# Reading a minibinder interface, mutation by mutation

The target is an SgcJ/EcaC family oxidoreductase from Flavobacteriaceae: MKAKQFSLLISSFFLIFLNAGSTASFNKSGKNDFNNNKILEMKNEKMIHNVFKTYVDLWNKHDMPGWGKLFTADTDFITWSGVRFKSNRENIDNHQKAHEILKEQGQNMTYKLTLYDIGYIGNDVALVHAGWEWSDFKTDKGNENRTGILTMLMIKEHESWLIRATQNTRTDKIPK

The starting design is a 72-residue minibinder: SSETFSDLLDFAIEANKEHRKFLDRLKEEHKENPGEMSDEEFDEYIRRKRREFHEFMSRVFAKYGFVYDGPG

Predicted complex (target, then binder):
């Protein structure tokens, strides 16, 4: 390790330690709030992870009415091809129709999601990025692997995390 | 509009059902009476019919400014 990098490592460590120690040592009530905030954050992460686990399961089962329960009534969904649905009713109806086409095509239902990050905005709003992969997707030119990124605004309502807005961006080559 | 896209999806559902029936009939006819066409030649004929159908559907969607290539 070069001396310059080692010095930066020590400085960063010291700064982090001082910040954490100062917060914990100054306020007994603040220490309890700090611990409670960590517990709440862990609960929120688990809840959001479970939303995306359910998202994948229901997508692969073609259950779009069930999948739609993960969204708010006024959700906004922009597809990878730029089609915008302005309500959950439109979101469900159009996704259900698209999944009927997938069934008729005998499509491989191998959709997967990886949660990349959660950025909380206060206690009840989260900006979420997740990567999706759809392996062995059948096309007229053979099977291909498709990938993309979901950018989602999520809100907490009545102790449930729901999807309020979605932008889907494909990251593989789009056919044609 | 999203209403136009929804109507195109309704069309695509019915078109895909009819195209599947067409391909199934061709496959059954080849199995019962292959004629001069080998299984490999028949498979290529089916692939060509699938490509022609996809190209047709793509042109219909593109006329209204949409892409016919999967959900999401």
């Amino acid at each position: 390790m070069k001396a310059k990098q080692f010095s930066l490592l020590i400085s960063s460590f010291f700064l982090i330690f001082l910040n954490a120690g100062s917060t914990a040592s100054f306020n007994k009530s603040g220490k309890n709030d700090f611990n409670n905030n960590k517990i709440l954050e862990m609960k929120n992460e688990k809840m959001i992870h479970n939303v995306f686990k359910t998202y994948v399961d229901l997508w692969n089962k073609h259950d779009m009415p069930g999948w739609g329960k993960l969204f708010t009534a006024d959700t906004d969904f922009i597809t990878w091809s730029g089609v915008r649905f302005k309500s959950n009713r439109e979101n469900i109806d159009n996704h259900q129709k698209a999944h009927e086409i997938l069934k008729e095509q005998g499509q491989n239902m191998t959709y997967k999601l990886t949660l990349y990050d959660i950025g909380y905005i206060g206690n009840d709003v989260a900006l979420v990025h997740a990567g999706w992969e759809w392996s062995d997707f059948k096309t007229d030119k053979g099977n291909e692997n498709r990938t993309g990124i979901l950018t989602m605004l999520m809100i907490k309502e009545h102790e449930s995390w729901l999807i309020r807005a979605t932008q889907n961006t494909r990251t593989d080559k789009i056919p044609k | 509009s999203s209403e136009t896209f929804s109507d195109l999806l309704d069309f695509a559902i019915e078109a895909n059902k009819e195209h599947r029936k067409f391909l199934d009939r061709l496959k059954e006819e080849h199995k019962e009476n292959p004629g001069e066409m080998s299984d490999e030649e028949f498979d290529e004929y089916i692939r060509r019919k699938r490509r022609e159908f996809h190209e047709f559907m793509s042109r219909v969607f593109a006329k209204y400014g949409f892409v016919y290539d999967g959900p999401g």

The binder's first helix lies against a target helix bearing Asn94, Lys97, Glu100, Ile101 and Glu104. Its C-terminal loop reaches the target's Trp80, Trp134, Arg146 and Arg170. Nothing here is measured: all structures and outcomes come from a prediction model.

Each round mutates the binder and compares it with the reference, the best design so far.

## Round 1: S2F and K17R

Is the binder predicted to bind better or worse after S2F and K17R, both in its first helix?

Result: Better. This variant becomes the reference.

Ser2 hydrogen-bonds to the target's Glu90, whereas Phe2 finds no lasting partner. Lys17 rests against the target's Glu104, and Arg17 adds a salt bridge to that contact. Arginine's broad, charged tip suits a carboxylate, a plausible source of the gain, but this round cannot separate the two mutations.

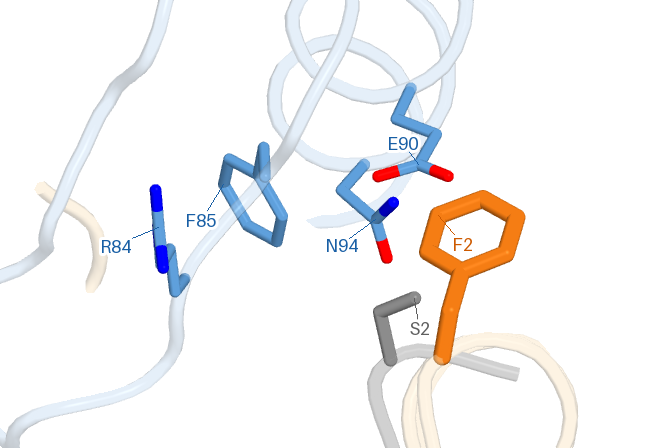
S2F near the target's Arg84, Phe85, Glu90 and Asn94, with the old side chain gray, the new one orange and target residues blue. Here and below, any dashes link polar atoms that lie close in one sampled model; the discussion ignores those that don't recur across predictions.

## Round 2: I13W

Does I13W, in the middle of the first helix, make the binder less effective in the model?

Result: Yes, far less effective. The reference stands.

Ile13 fits against the target's Ile101 and the side chains of Lys97 and Glu100, whose carbon stems offer a nonpolar surface. With Trp13, the model cannot place the binder reliably. The large indole ring probably does not fit between the helices.

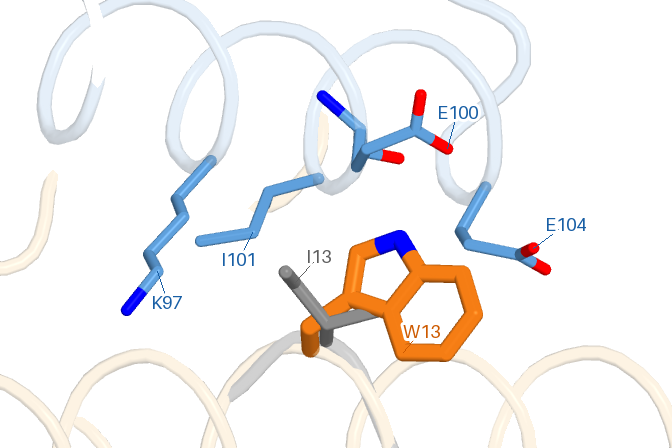
I13W laid onto the earlier pose, beside the target's Lys97, Glu100, Ile101 and Glu104.

## Round 3: G70I

Would the G70I variant, altered in the C-terminal loop, bind more weakly or more strongly than the reference?

Result: Probably neither; the predictions are roughly equal, and Gly70 stays.

Gly70 only grazes the target's Trp80 and Arg146. Ile70 makes a backbone hydrogen bond to Trp80 and packs against Ala98, Ile101 and Leu102. However, the binder's neighboring Pro71 gives up the target's Leu102 and Trp134 while picking up Thr79. The gains and losses may cancel.

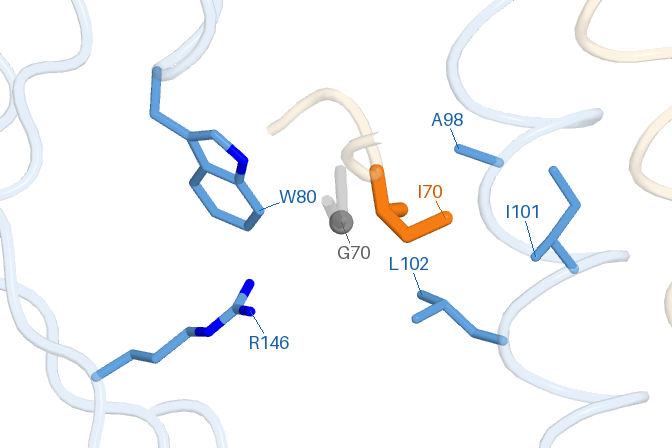
G70I among the target's Trp80, Ala98, Ile101, Leu102 and Arg146.

## Round 4: L9Y and H54Y

With L9Y in the first helix and H54Y in the second, is the binder likely to gain or lose affinity?

Result: It is predicted to lose a great deal, so neither mutation is kept.

Leu9 nestles against the target's Asn94 and Lys97, and His54 touches its Asp140. The variant has no dependable pose. A rigid tyrosine ring could crowd the helix contact at position 9, though either mutation may be responsible.

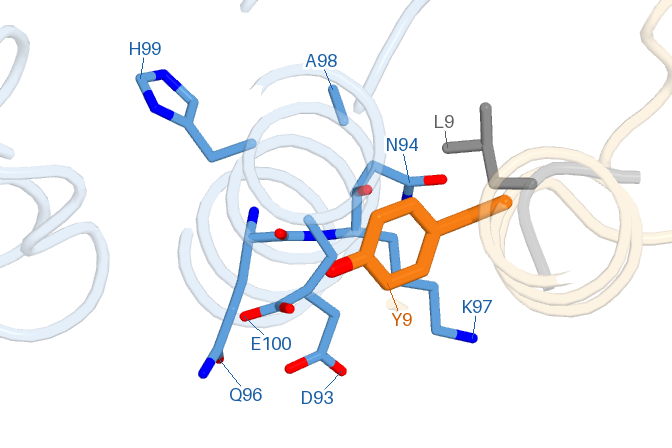
L9Y laid onto the earlier pose, near the target's Asn94, Lys97, Ala98 and Glu100.

## Round 5: H19F

Should we expect better or worse binding after H19F, farther along the first helix?

Result: Neither; predicted binding is similar, and His19 stays.

Neither His19 nor Phe19 keeps in contact with the target. A more hydrophobic side chain presumably offers little when it has no target surface to cover.

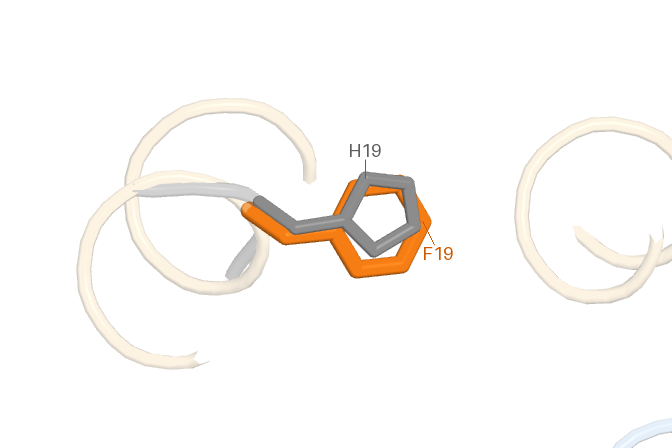
H19F, with no target residue close enough to be drawn.

## Round 6: L9A and D10Y

Do the adjacent helix mutations L9A and D10Y render the binder less effective?

Result: Yes, much less effective, according to the prediction. Both are dropped.

In the reference, Leu9 and Asp10 both lie against the target's Lys97, and Asp10 forms a salt bridge with it. Alanine removes most of the leucine's packing surface, and tyrosine removes the negative charge. Either loss could explain why the model finds no convincing pose.

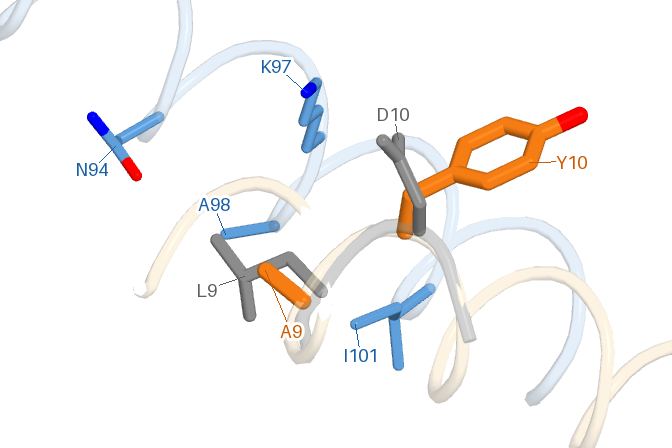
L9A and D10Y laid onto the earlier pose, facing the target's Asn94, Lys97, Ala98 and Ile101.

## Round 7: L9W

Would L9W on its own give weaker or stronger binding than the reference?

Result: Far weaker, the model predicts. Leu9 is retained.

Tryptophan replaces the leucine that sits against the target's Asn94 and Lys97, and the binder's placement becomes uncertain. This time position 9 alone is responsible. Both residues are hydrophobic, so size and shape are the likely problem.

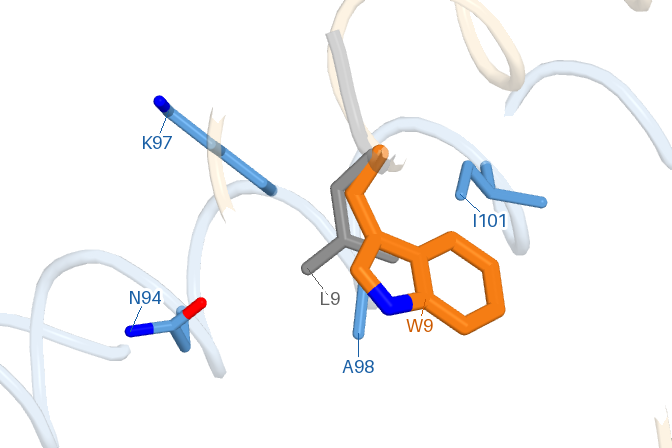
L9W laid onto the earlier pose, beside the target's Asn94, Lys97, Ala98 and Ile101.

## Round 8: F2Y and Y68F

Is affinity likely to rise or fall with F2Y in the first helix and Y68F in the C-terminal loop?

Result: It is predicted to fall, and the reference is unchanged.

Position 2 stays clear of the target with either ring. Tyr68 hydrogen-bonds to the target's Gln105, while Phe68, lacking the hydroxyl, leans on Ile101 instead. The binder's Asn16 also loses a hydrogen bond to Gln105, although Arg17 gains a salt bridge to the target's Glu100. Losing the bonds to Gln105 is a reasonable explanation, but Y68F is not tested alone.

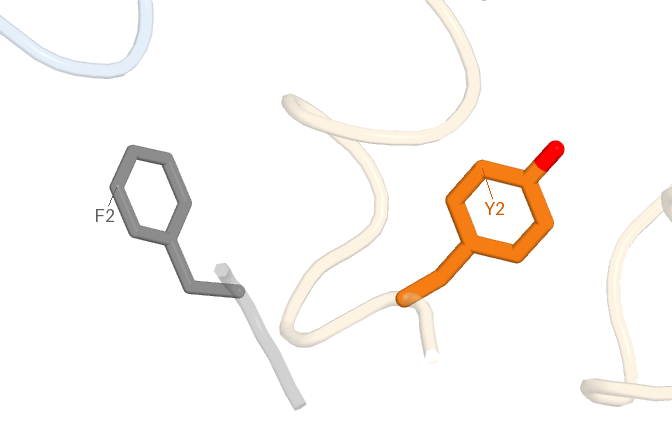
F2Y, with the old binder laid onto the new pose and no target residue near enough to draw.

## Round 9: L9W and H54N

Would the binder bind better or worse with L9W and H54N together?

Result: Much worse, in the prediction. Neither mutation is carried forward.

Leu9's contacts with the target's Asn94 and Lys97 and His54's contact with Asp140 give way to an unresolved pose. L9W does this by itself, so we learn only that Asn54 does not rescue it.

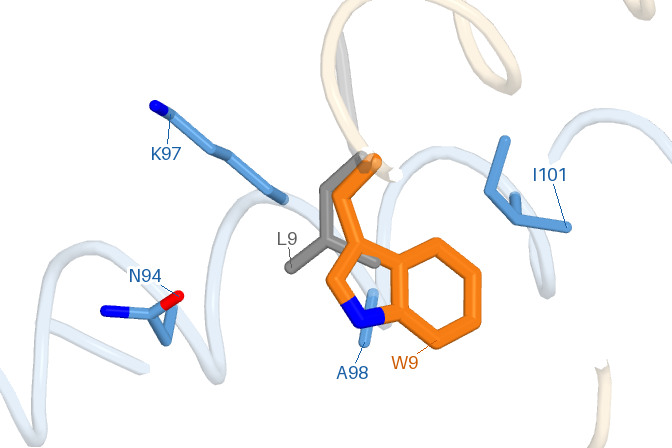
L9W with the target's Asn94, Lys97, Ala98 and Ile101.

## Round 10: L9S and P71V

Does combining L9S in the first helix with P71V in the C-terminal loop make the binder less effective?

Result: Yes, it is predicted to be far less effective. The reference holds.

Small, polar serine replaces the leucine facing the target's Asn94 and Lys97. Valine replaces a proline tucked against the target's Trp59, Leu102 and Trp134. No trustworthy pose emerges, and with both patches altered, the loss cannot be assigned to either.

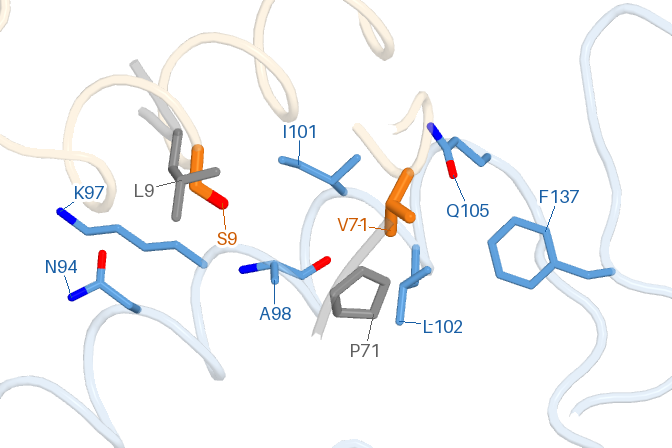
L9S and P71V laid onto the earlier pose, near the target's Asn94, Lys97, Leu102 and Phe137.

## Round 11: G72F

Would G72F, at the binder's C-terminus, weaken or strengthen binding?

Result: Strengthen it, the model predicts. This is the new reference.

Gly72 makes backbone hydrogen bonds to the target's Trp80 and Asn168. Phe72 keeps the bond to Asn168 and lays its ring against Thr79, Phe85, Asn94, His95 and Ala98. The binder's Pro71 takes over the backbone bond to Trp80 and also meets the target's Phe137. The ring seems to fill space that glycine leaves empty, while the loop stays anchored.

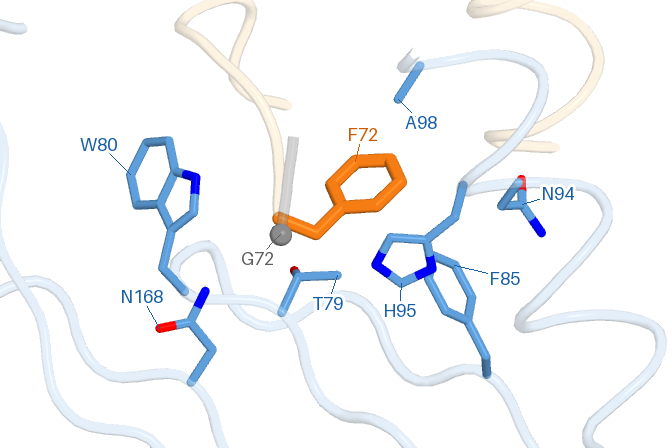
G72F among the target's Thr79, Trp80, Phe85, Asn94, His95, Ala98 and Asn168.

## Round 12: F2S

Is the binder likely to gain or lose affinity when F2S restores the original serine?

Result: Likely neither; predicted affinity holds, and the reference keeps Phe2.

Phe2 has no stable target contact, while Ser2 recovers the hydrogen bond to the target's Glu90. That bond appears to be worth little, perhaps because water competes for it. This also suggests that K17R supplies the gain in round 1.

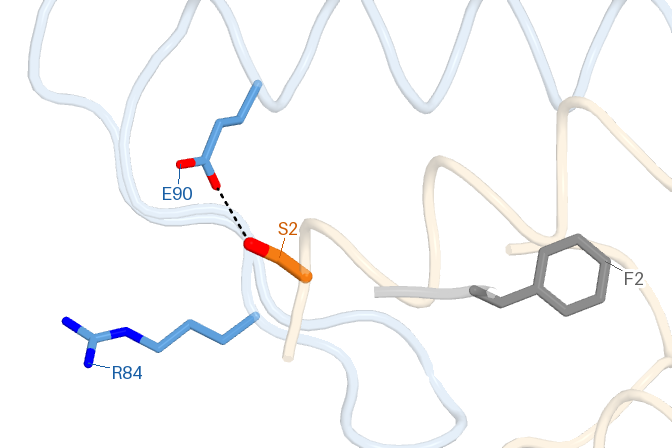
F2S near the target's Arg84 and Glu90, with the old binder laid onto the new pose.

## Round 13: P71S

Is binding expected to be better or worse after P71S in the C-terminal loop?

Result: Far worse, by the model's account. Pro71 stays.

Pro71 packs against the target's Leu102, Trp134 and Phe137, with its backbone bonded to Trp80. With Ser71, the model settles on no clear pose. Proline both stiffens the backbone and offers a nonpolar ring to aromatic neighbors, and serine probably gives up both advantages.

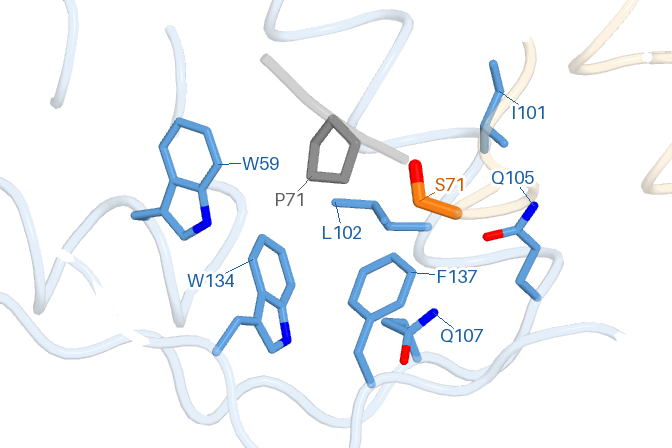
P71S laid onto the earlier pose, near the target's Trp59, Leu102, Trp134 and Phe137.

## Round 14: I13T

Does I13T, in the first helix, leave the binder less effective?

Result: Yes, far less effective in the prediction, so it is discarded.

Ile13 spans the target's Lys97, Glu100 and Ile101, but Thr13 reaches only Glu100. The binder's Leu9 picks up Ile101, evidently without making up the difference. Threonine branches like isoleucine, yet seems too short and polar to cover this patch.

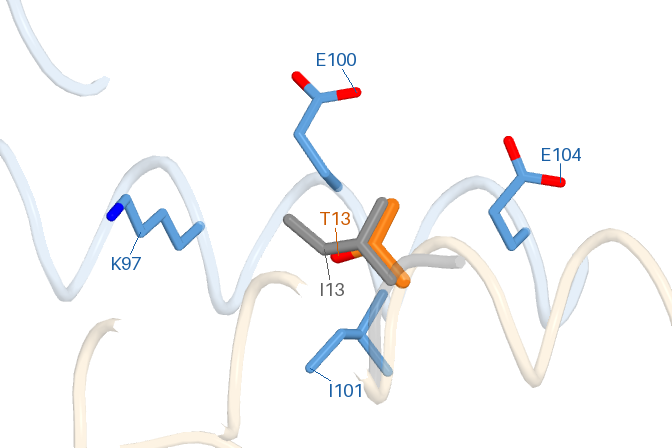
I13T beside the target's Lys97, Glu100, Ile101 and Glu104.

## Round 15: I13M

Would the I13M variant bind more weakly or more strongly than the reference?

Result: More weakly, the model predicts. Ile13 remains.

Met13 touches the same target residues as Ile13, namely Lys97, Glu100 and Ile101, so the contacts do not explain the drop. Methionine's flexible chain may fit less snugly. Together with tryptophan and threonine, it suggests a preference for a compact, nonpolar shape.

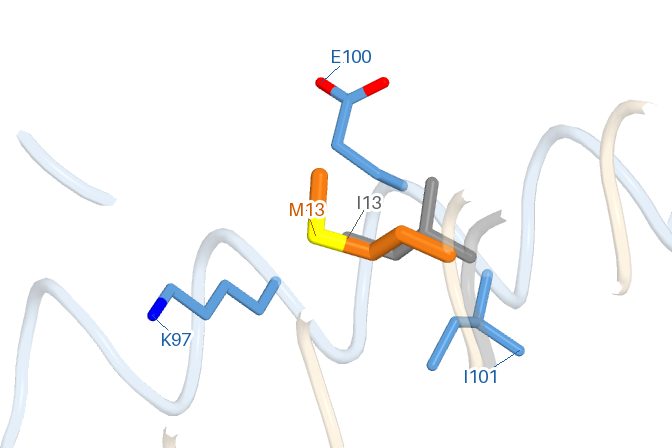
I13M against the target's Lys97, Glu100 and Ile101.

## Round 16: F2S and E36A

Is affinity likely to be gained or lost with F2S plus E36A, in the loop between the binder's helices?

Result: Gained, according to the prediction. The variant becomes the reference.

Ser2 only brushes the target's Arg84, Glu90 and Asn94, replacing a phenylalanine with no firm contact. Position 36 stays away from the target before and after. Elsewhere, the binder's Leu9 gains the target's Ile101, and the Gly70 backbone hydrogen-bonds to Arg146 and Arg170. Pro71 loses the target's Leu102, and Phe72 loses Thr79 and Phe85.

Since F2S alone is neutral, the comparison points to E36A. Any effect is presumably indirect, and the contacts do not reveal its cause.

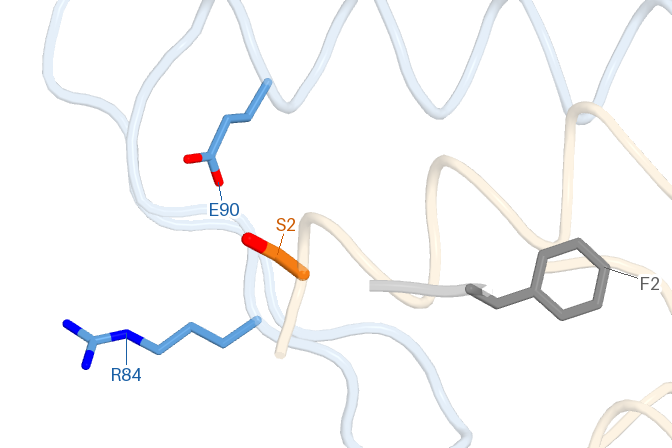
F2S by the target's Arg84 and Glu90, with the old binder laid onto the new pose.

## The best design

The round 16 variant is the best overall: SSETFSDLLDFAIEANREHRKFLDRLKEEHKENPGAMSDEEFDEYIRRKRREFHEFMSRVFAKYGFVYDGPF

It differs from the start by K17R, E36A and G72F. It is predicted to bind far better, and the model is confident of its interface.

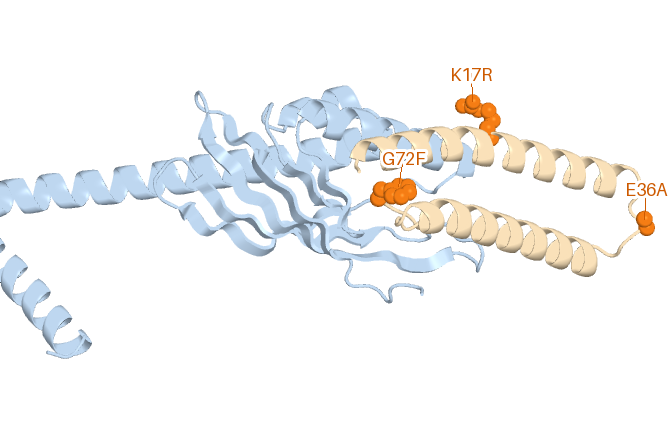
The whole final complex, with the target pale blue, the binder pale orange and side chains that differ from the start as orange spheres.

## What this target wants

Along the binder's first helix, the predictions favor medium-sized nonpolar side chains, Leu9 and Ile13, against the target's Lys97 and Ile101. Complementary charges flank them: Asp10 pairs with the target's Lys97, and Arg17 and Arg20 with Glu104.

In the C-terminal loop, they favor Pro71 against the target's Trp132, Trp134 and Phe137, and a phenylalanine at position 72, which ends up on Ala98 and Ile101. The binder's Asp69 pairs with the target's Arg146 and Arg170, though it is never varied. Tyr68's hydroxyl, bonded to the target's Gln105, is probably worth keeping.

Binder positions 2, 19 and 70 tolerate the substitutions tried, and alanine appears helpful at 36. The predictions argue against tryptophan at 9 or 13, threonine or methionine at 13, and serine at 71. Other replacements of Leu9 also fare badly, though only in paired mutations.